The starting design was a 125-residue nanobody directed at the toxin RelG from Bacillota, or possibly at one domain of it.

Target sequence: MRYNVVFSKTALKQLKKMDNYTKLMLVNWIEKNLGNCEDPRIYGKALKGNLKNQWRYRVGDYRILCNIEDDKLIILVINVGHRREIYK

Starting nanobody: QVQLQESGGGLVQAGGSLRLSCAASGRTDSINAMGWFRKAPGKEREFVAAIDSLDVLRYYADSVKGRFAFSRDNAKNTVYLQMNSLKPEDTAVYYCVAQSSGDINLTPQSFYDYWGQGTQVTVSS

Predicted structure:
Amino acid sequence: MRYNVVFSKTALKQLKKMDNYTKLMLVNWIEKNLGNCEDPRIYGKALKGNLKNQWRYRVGDYRILCNIEDDKLIILVINVGHRREIYK
Amino acid sequence: QVQLQESGGGLVQAGGSLRLSCAASGRTDSINAMGWFRKAPGKEREFVAAIDSLDVLRYYADSVKGRFAFSRDNAKNTVYLQMNSLKPEDTAVYYCVAQSSGDINLTPQSFYDYWGQGTQVTVSS
């Protein structure tokens, strides 16, 4: 069973505000590592310790916050941002 | 509702180029992504290329990467597909597509709410 990545409008707006290099690097990372993956939880960790569907990935100084919808096989990218800004 | 009108199809020799256009009208403020699918005789519809309305995501099918490029005229809600180095296997009806749903996934055809009538591209050898 393989997951599909879906982007929220908020995540796309956040990516749009980034310089082109950072935007492309993050989009490429998401597609390479999460696109059509069998296990979205191999990388990253739960955003809150006991909530398995709210997941966080780390790419350099950036963070990718997702909701994993196992019943739909969807990884919904909710937010993308610099580590110092995304948790505020 | 959204209406999509393709243009620019035709007959071209292998190695040649065509530029497809797709203009959107109607409730265009609701469009989150636009793209192209194609249907060749005896084959299933296949994804060709798409972009989201913010131009953050640009996806191409592997079979067309490096040969096809698309652009968007933000003022006109129009997308273009520049097709270079055309091959006979590119022969198909090309459909312009748009999605207006909330969350965005560019490649599955089930995410596209609106489909144009199609424009024939024929590449002769």

Every structure here was computed, as was every verdict on whether a swap strengthened, weakened or maintained binding; nothing was measured. Residues are numbered sequentially along each chain, without an antibody numbering scheme.

The nanobody's CDR2 loop lay across a helical face of the target. Its D52, L54, V56 and L57 surrounded target L12, and its Y59 hydrogen-bonded to target E31. From CDR1, N32 hydrogen-bonded to target K9. CDR3 ran beside a target strand, where I104 made a backbone hydrogen bond with F7, and the binder's D103, N105 and F111 rested against V6.

## Trial 1: CDR1, CDR2 and CDR3

N32Y/D55W/N105T was predicted to diminish binding sharply. Binder N32 had hydrogen-bonded to target K9, D55 had grazed K23, and N105 had leaned on V6. The variant could not be placed reliably, so its contacts were unknown. The new aromatic rings may have crowded the interface, but no single swap could be blamed.

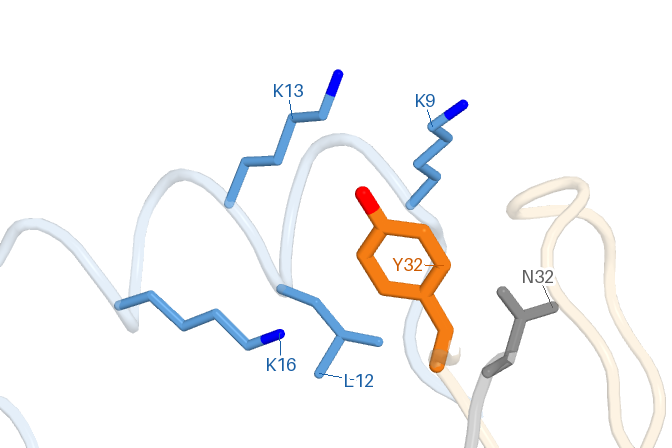
N32Y near target K9, L12, K13 and K16, with the old side chain gray, the new one orange and the target's residues blue. Dashes in these pictures mark polar contacts in a single prediction; the discussion ignores those that don't recur across predictions.

## Trial 2: Position 52

With D52L, the prediction was greatly diminished binding. Binder D52 had sat against target L12, so a leucine might have seemed a natural partner, yet no dependable binding mode emerged. The contact did not explain the loss. Perhaps the short, polar aspartate helped to shape CDR2.

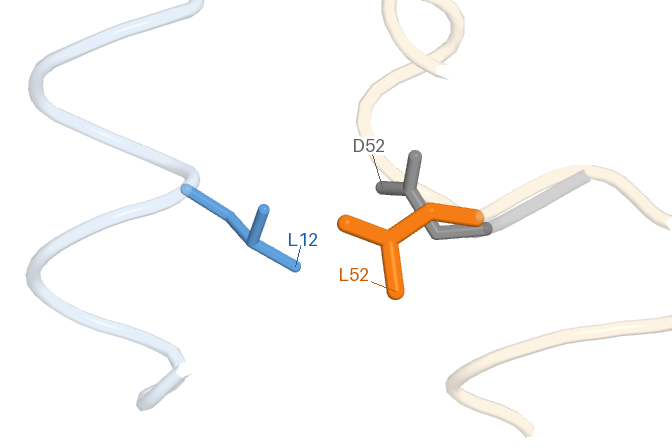
D52L beside target L12, with the variant laid onto the earlier design's pose.

## Trial 3: Position 56

V56W was also predicted to diminish binding severely. The binder's valine had nestled among target L12, L15, K16 and K23, where leucines and the carbon stems of lysines offered a greasy recess. Tryptophan left the placement uncertain, plausibly because its broad ring could not fit there.

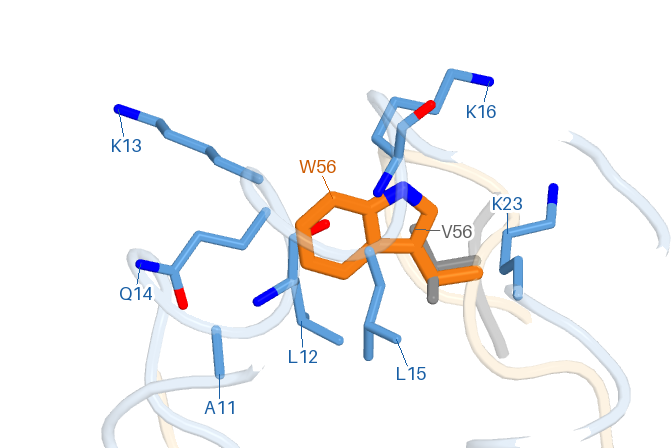
V56W laid onto the earlier pose, among target residues including L12, L15, K16 and K23.

## Trial 4: Positions 54, 56 and 103

A large drop in predicted binding followed L54W/V56Y/D103Y. Binder L54 had covered target L12 and K13, V56 had filled the neighboring recess, and D103 had touched V6 and L76. No trustworthy complex remained. Excess bulk at 56 would fit the previous trial, though any of the swaps could have contributed.

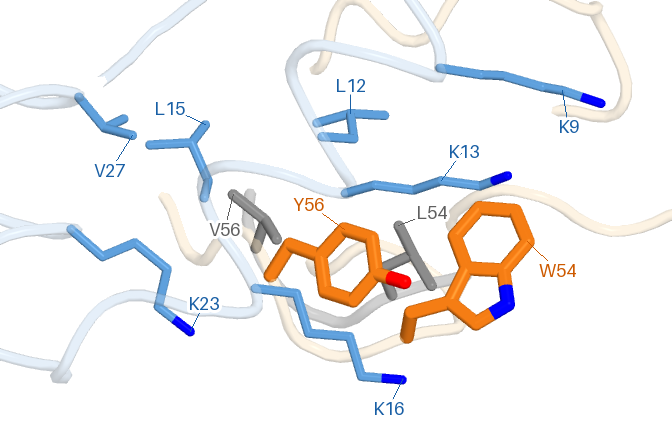
V56Y and L54W near target L12, K13, L15, K16 and K23.

## Trial 5: Positions 55, 56 and 57

D55G/V56I/L57R was predicted to diminish binding. The nanobody settled in a different orientation, with G55 making no lasting contact. I56 met target K23 and L24, while R57 lay against L24 and V27 and formed a salt bridge with E31. Both positions had left target L12, and 57 had also left F7. The new charge pair apparently did not repay the lost hydrophobic packing.

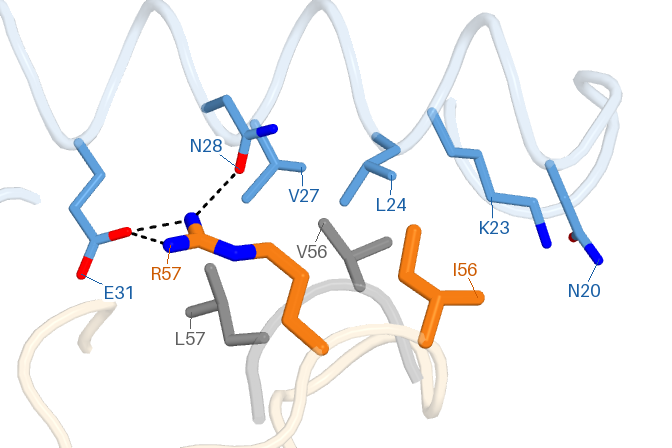
V56I and L57R near target K23, L24, V27 and E31, with the old binder laid onto the new pose.

## Trial 6: Position 34

M34T left predicted binding essentially unchanged. Neither methionine nor threonine at this CDR1 position kept any contact with the target, which probably explained the indifference. The starting design remained the running best.

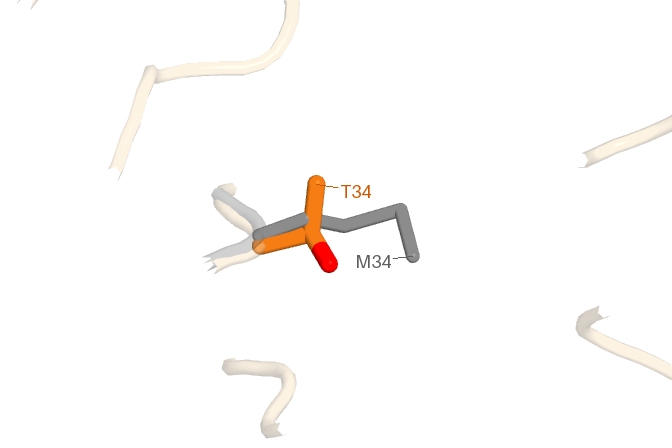
M34T, with no target residue close enough to be drawn.

## Trial 7: Positions 55, 57 and 111

For D55N/L57D/F111M, binding was predicted to diminish steeply. Binder L57 had rested on target F7, L12 and V27, F111 had touched V6, and D55 had only brushed K23. The variant had no convincing placement. Burying an aspartate against that nonpolar patch would be costly, making L57D a suspect, although it was not tested alone.

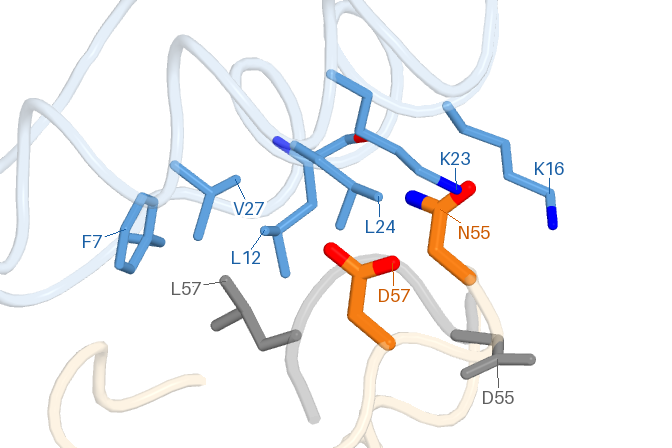
L57D and D55N laid onto the earlier pose, near target F7, L12, K16, K23 and V27.

## Trial 8: Position 55

On its own, D55G was predicted to diminish binding greatly. Binder D55 had made only glancing contact with target K23, yet without it the complex could not be modelled with confidence. So faint a contact hardly explained the result. The aspartate may have favored a useful loop shape, or felt a longer-range pull from the target's lysines.

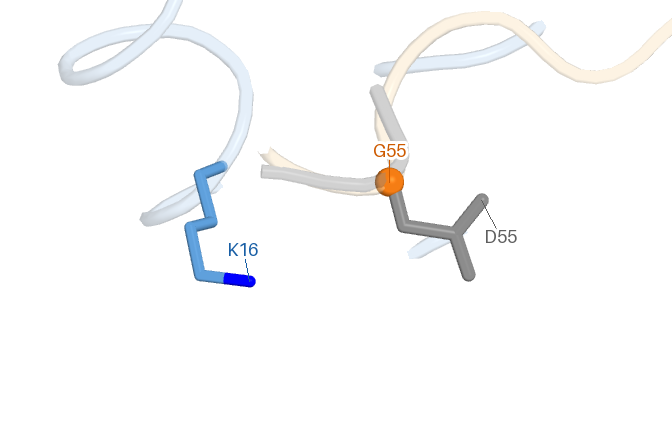
D55G near target K16.

## Trial 9: Position 54

The swap L54G was predicted to diminish binding. The binder's leucine had lain across target L12 and K13 and shared a hydrogen bond involving backbone with K16. Glycine kept only a faint touch on K16. Removing the side chain likely cost hydrophobic packing and may have loosened the loop enough to lose that bond.

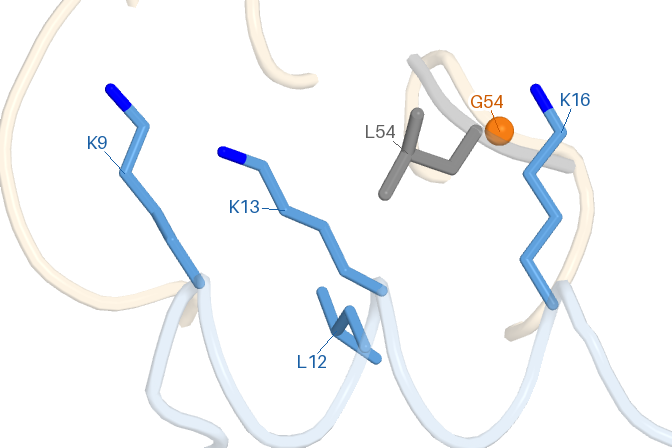
L54G beside target K9, L12, K13 and K16.

## Trial 10: Position 105

N105Q was predicted to boost binding, and it was carried into the new running best. Both asparagine and glutamine at this CDR3 position rested against target V6, so the contacts offered no clear explanation. Glutamine carries the same amide on a longer arm, which may have reached the target's strand more comfortably.

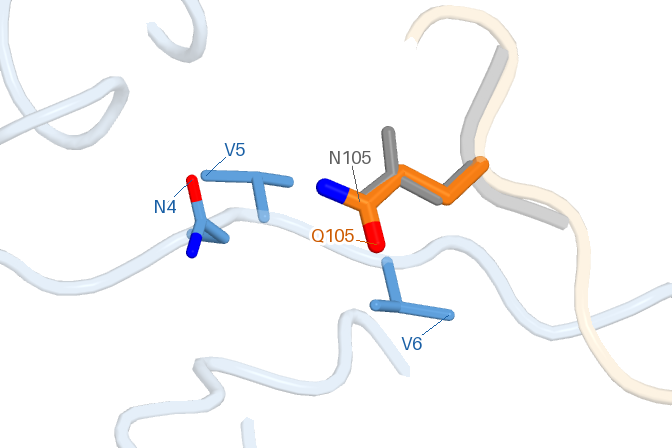
N105Q alongside target N4, V5 and V6.

## Trial 11: Position 103

A further boost in predicted binding came with D103R, which joined N105Q in the running best. The binder's aspartate had by then been touching target S8 and L76. Arginine lay against V6 and L76 and formed a salt bridge with E69. Its long stem and positive tip seemed to suit a nonpolar surface bordered by an acid, despite the like charge of target K72 nearby.

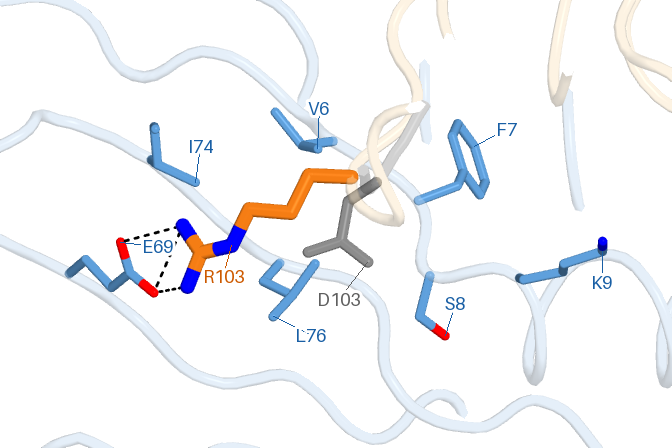
D103R among target V6, S8, E69, I74 and L76.

## Trial 12: Positions 56, 57 and 59

V56I/L57E/Y59M was predicted to diminish binding heavily. Binder V56 and L57 had covered the hydrophobic surface around target L12, and Y59 had engaged E31. No reliable arrangement replaced those contacts. Glutamate at 57 would have brought a charge onto nonpolar ground, close to the acidic E31, but its share of the loss could not be separated.

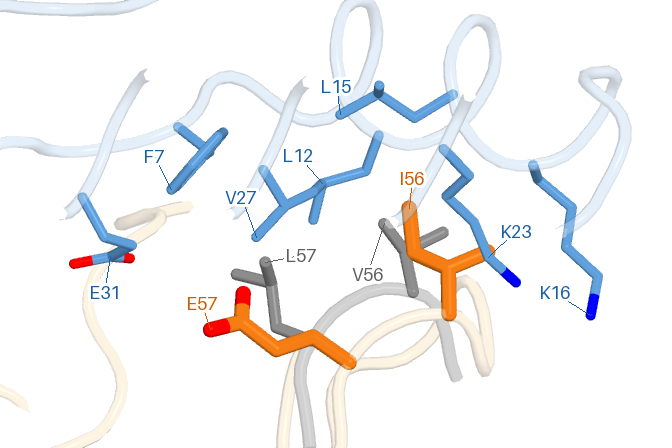
V56I and L57E laid onto the earlier pose, near target F7, L12, K23, V27 and E31.

## Trial 13: Position 104

Predicted binding was greatly diminished by I104H. In the running best, the isoleucine had pressed against target K9 and L12 while its backbone paired with that of F7. With histidine, the nanobody's position became uncertain. A flat, polar ring probably suited this site poorly, and a misfit could also have pulled the backbones apart.

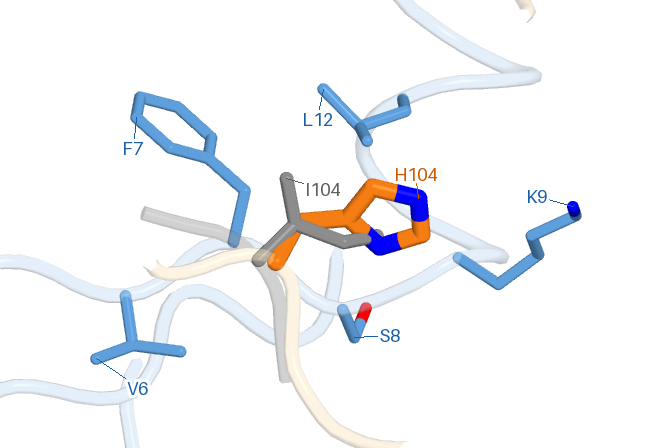
I104H next to target F7, S8, K9 and L12.

## Trial 14: Positions 102, 103 and 105

G102D/R103L/Q105N was predicted to leave binding about where it was. Binder G102 had merely skimmed target F7, S8 and K9, whereas D102 made a backbone-to-backbone hydrogen bond with K9. L103 touched target S8 and L76 but gave up the E69 salt bridge. N105 only grazed the strand, where Q105 had been hydrogen-bonding to the backbone of target V5. Gains and losses may have cancelled, and the running best stood.

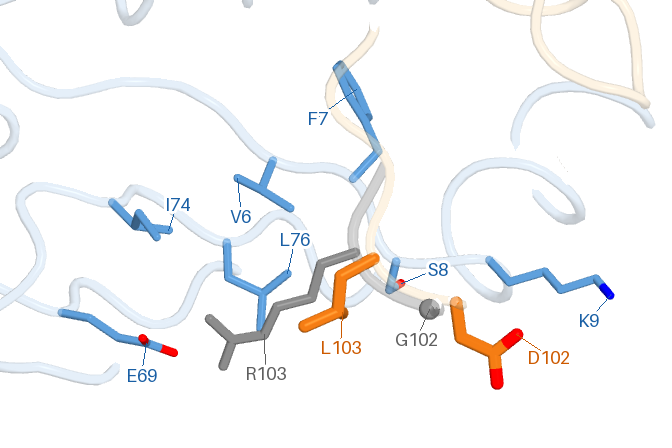
R103L and G102D near target V6, S8, K9, E69 and L76.

## Trial 15: Positions 102, 108 and 111

Together, G102D/P108L/F111Y were predicted to boost binding, and all were carried forward. Binder D102 again paired its backbone with target K9, this time with R103 and Q105 in place. L108 brushed target N4, where proline had made no lasting contact. Y111 rested on target V6 as phenylalanine had, while R103 lost its own contact there. The added hydrogen bond was a plausible contributor, but no swap was isolated.

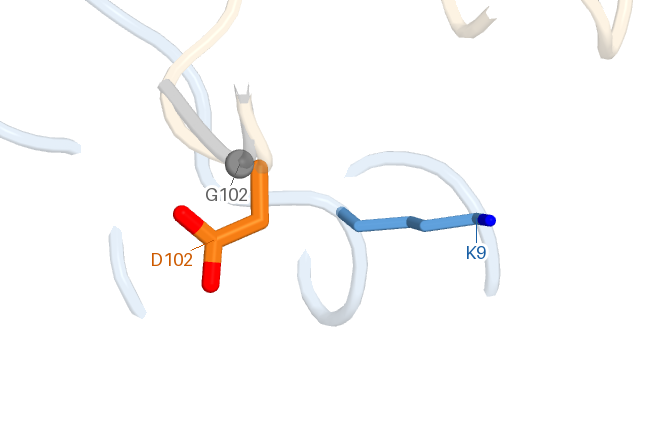
G102D beside target K9.

## Trial 16: Position 59

Y59F made no appreciable difference to predicted binding and was not kept. Removing the hydroxyl cost the binder its hydrogen bond to target E31, but the ring still lay against that residue. The bond therefore seemed to add little, perhaps because water could satisfy the glutamate equally well.

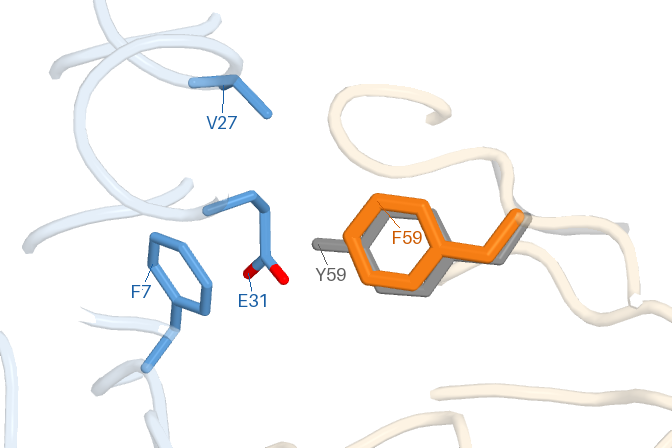
Y59F near target F7, V27 and E31.

## Trial 17: Position 32

Binding was predicted to hold roughly steady with N32S. The binder's asparagine had both leaned on and hydrogen-bonded to target K9, while the shorter serine scarcely reached it. This CDR1 contact appeared dispensable, though the running best retained N32.

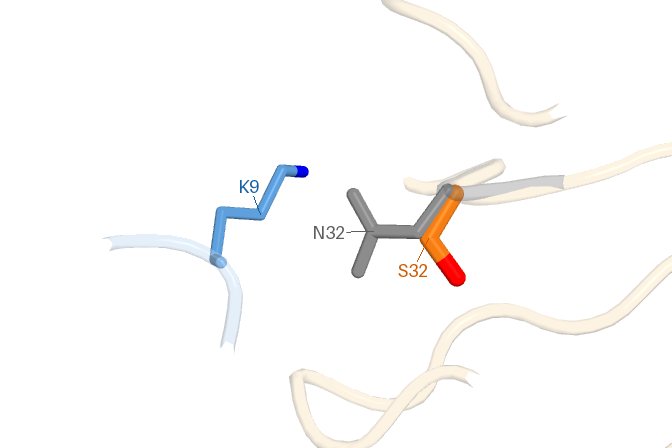
N32S beside target K9.

## Trial 18: Positions 54, 57 and 103

L54I/L57S/R103Y was predicted to diminish binding markedly, leaving no credible model of the complex. The binder's leucines had both touched target L12, and R103 had paired with E69. Serine would cover little of the hydrophobic patch, and tyrosine could not form the salt bridge. Those were likely costs, although the trial could not rank them or clear L54I.

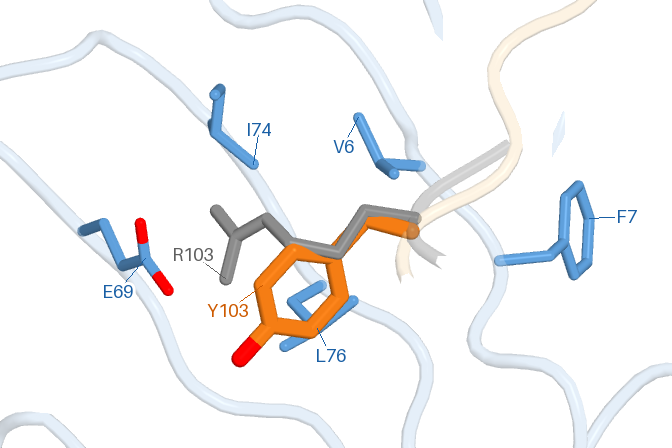
R103Y near target V6, F7, E69, I74 and L76.

## Trial 19: Position 57

With L57F, binding was predicted to diminish. Phenylalanine met the same target residues as leucine: F7, L12 and V27. Elsewhere, binder R103 regained contact with target V6, but V56 lost K23 and D102 lost its backbone bond to K9. The larger ring may have nudged the whole nanobody, suggesting that shape mattered here as well as hydrophobicity.

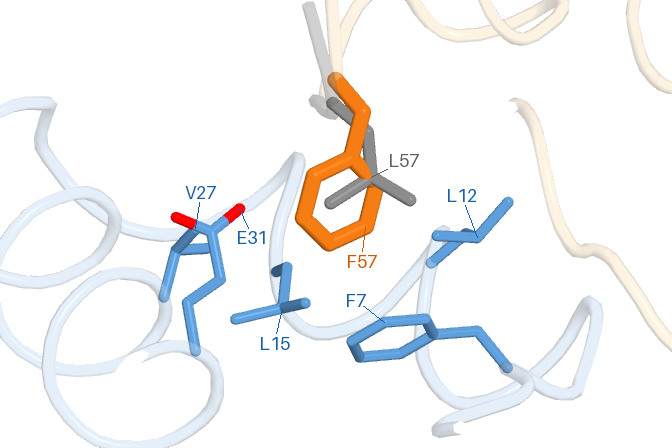
L57F among target F7, L12, L15, V27 and E31.

## The resulting design

The best design overall came from trial 15 and carried G102D/D103R/N105Q/P108L/F111Y, all in CDR3. It was predicted to bind far better than the start, and its interface was modelled with confidence.

Final nanobody: QVQLQESGGGLVQAGGSLRLSCAASGRTDSINAMGWFRKAPGKEREFVAAIDSLDVLRYYADSVKGRFAFSRDNAKNTVYLQMNSLKPEDTAVYYCVAQSSDRIQLTLQSYYDYWGQGTQVTVSS

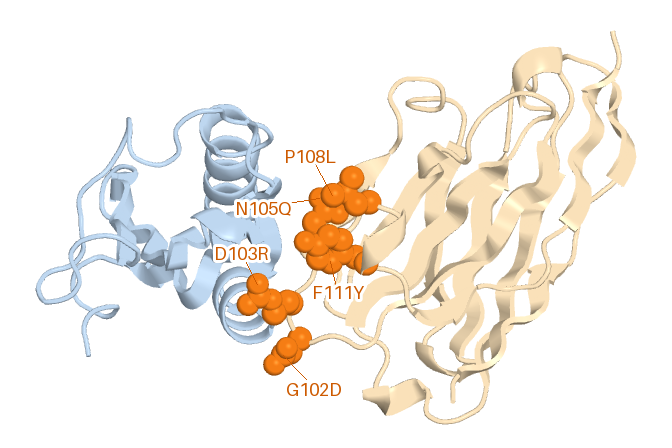
The whole final complex, with the target pale blue, the binder pale orange and the side chains that differ from the start as orange spheres.

On the target's helical face, the predictions favored a close aliphatic fit around L12, supplied by binder L54, V56, L57 and I104. They went against glycine at 54, tryptophan at 56, phenylalanine at 57 and histidine at 104. Every combination with a charged or polar residue at 57 also fared worse. Binder D52 and D55 were best left as aspartates despite their modest contacts, whereas the side-chain hydrogen bonds from N32 and Y59 could each be given up at little predicted cost.

Along the target's strands, the predictions favored arginine at binder 103, reaching target E69 across L76, and glutamine at 105 beside target V6. Aspartate at 102, leucine at 108 and tyrosine at 111 were supported only as a set. Overall, the predictions favored a binder that kept its snug CDR2, avoided extra bulk or charge on the hydrophobic patch, and held its CDR3 backbone against target F7 and K9.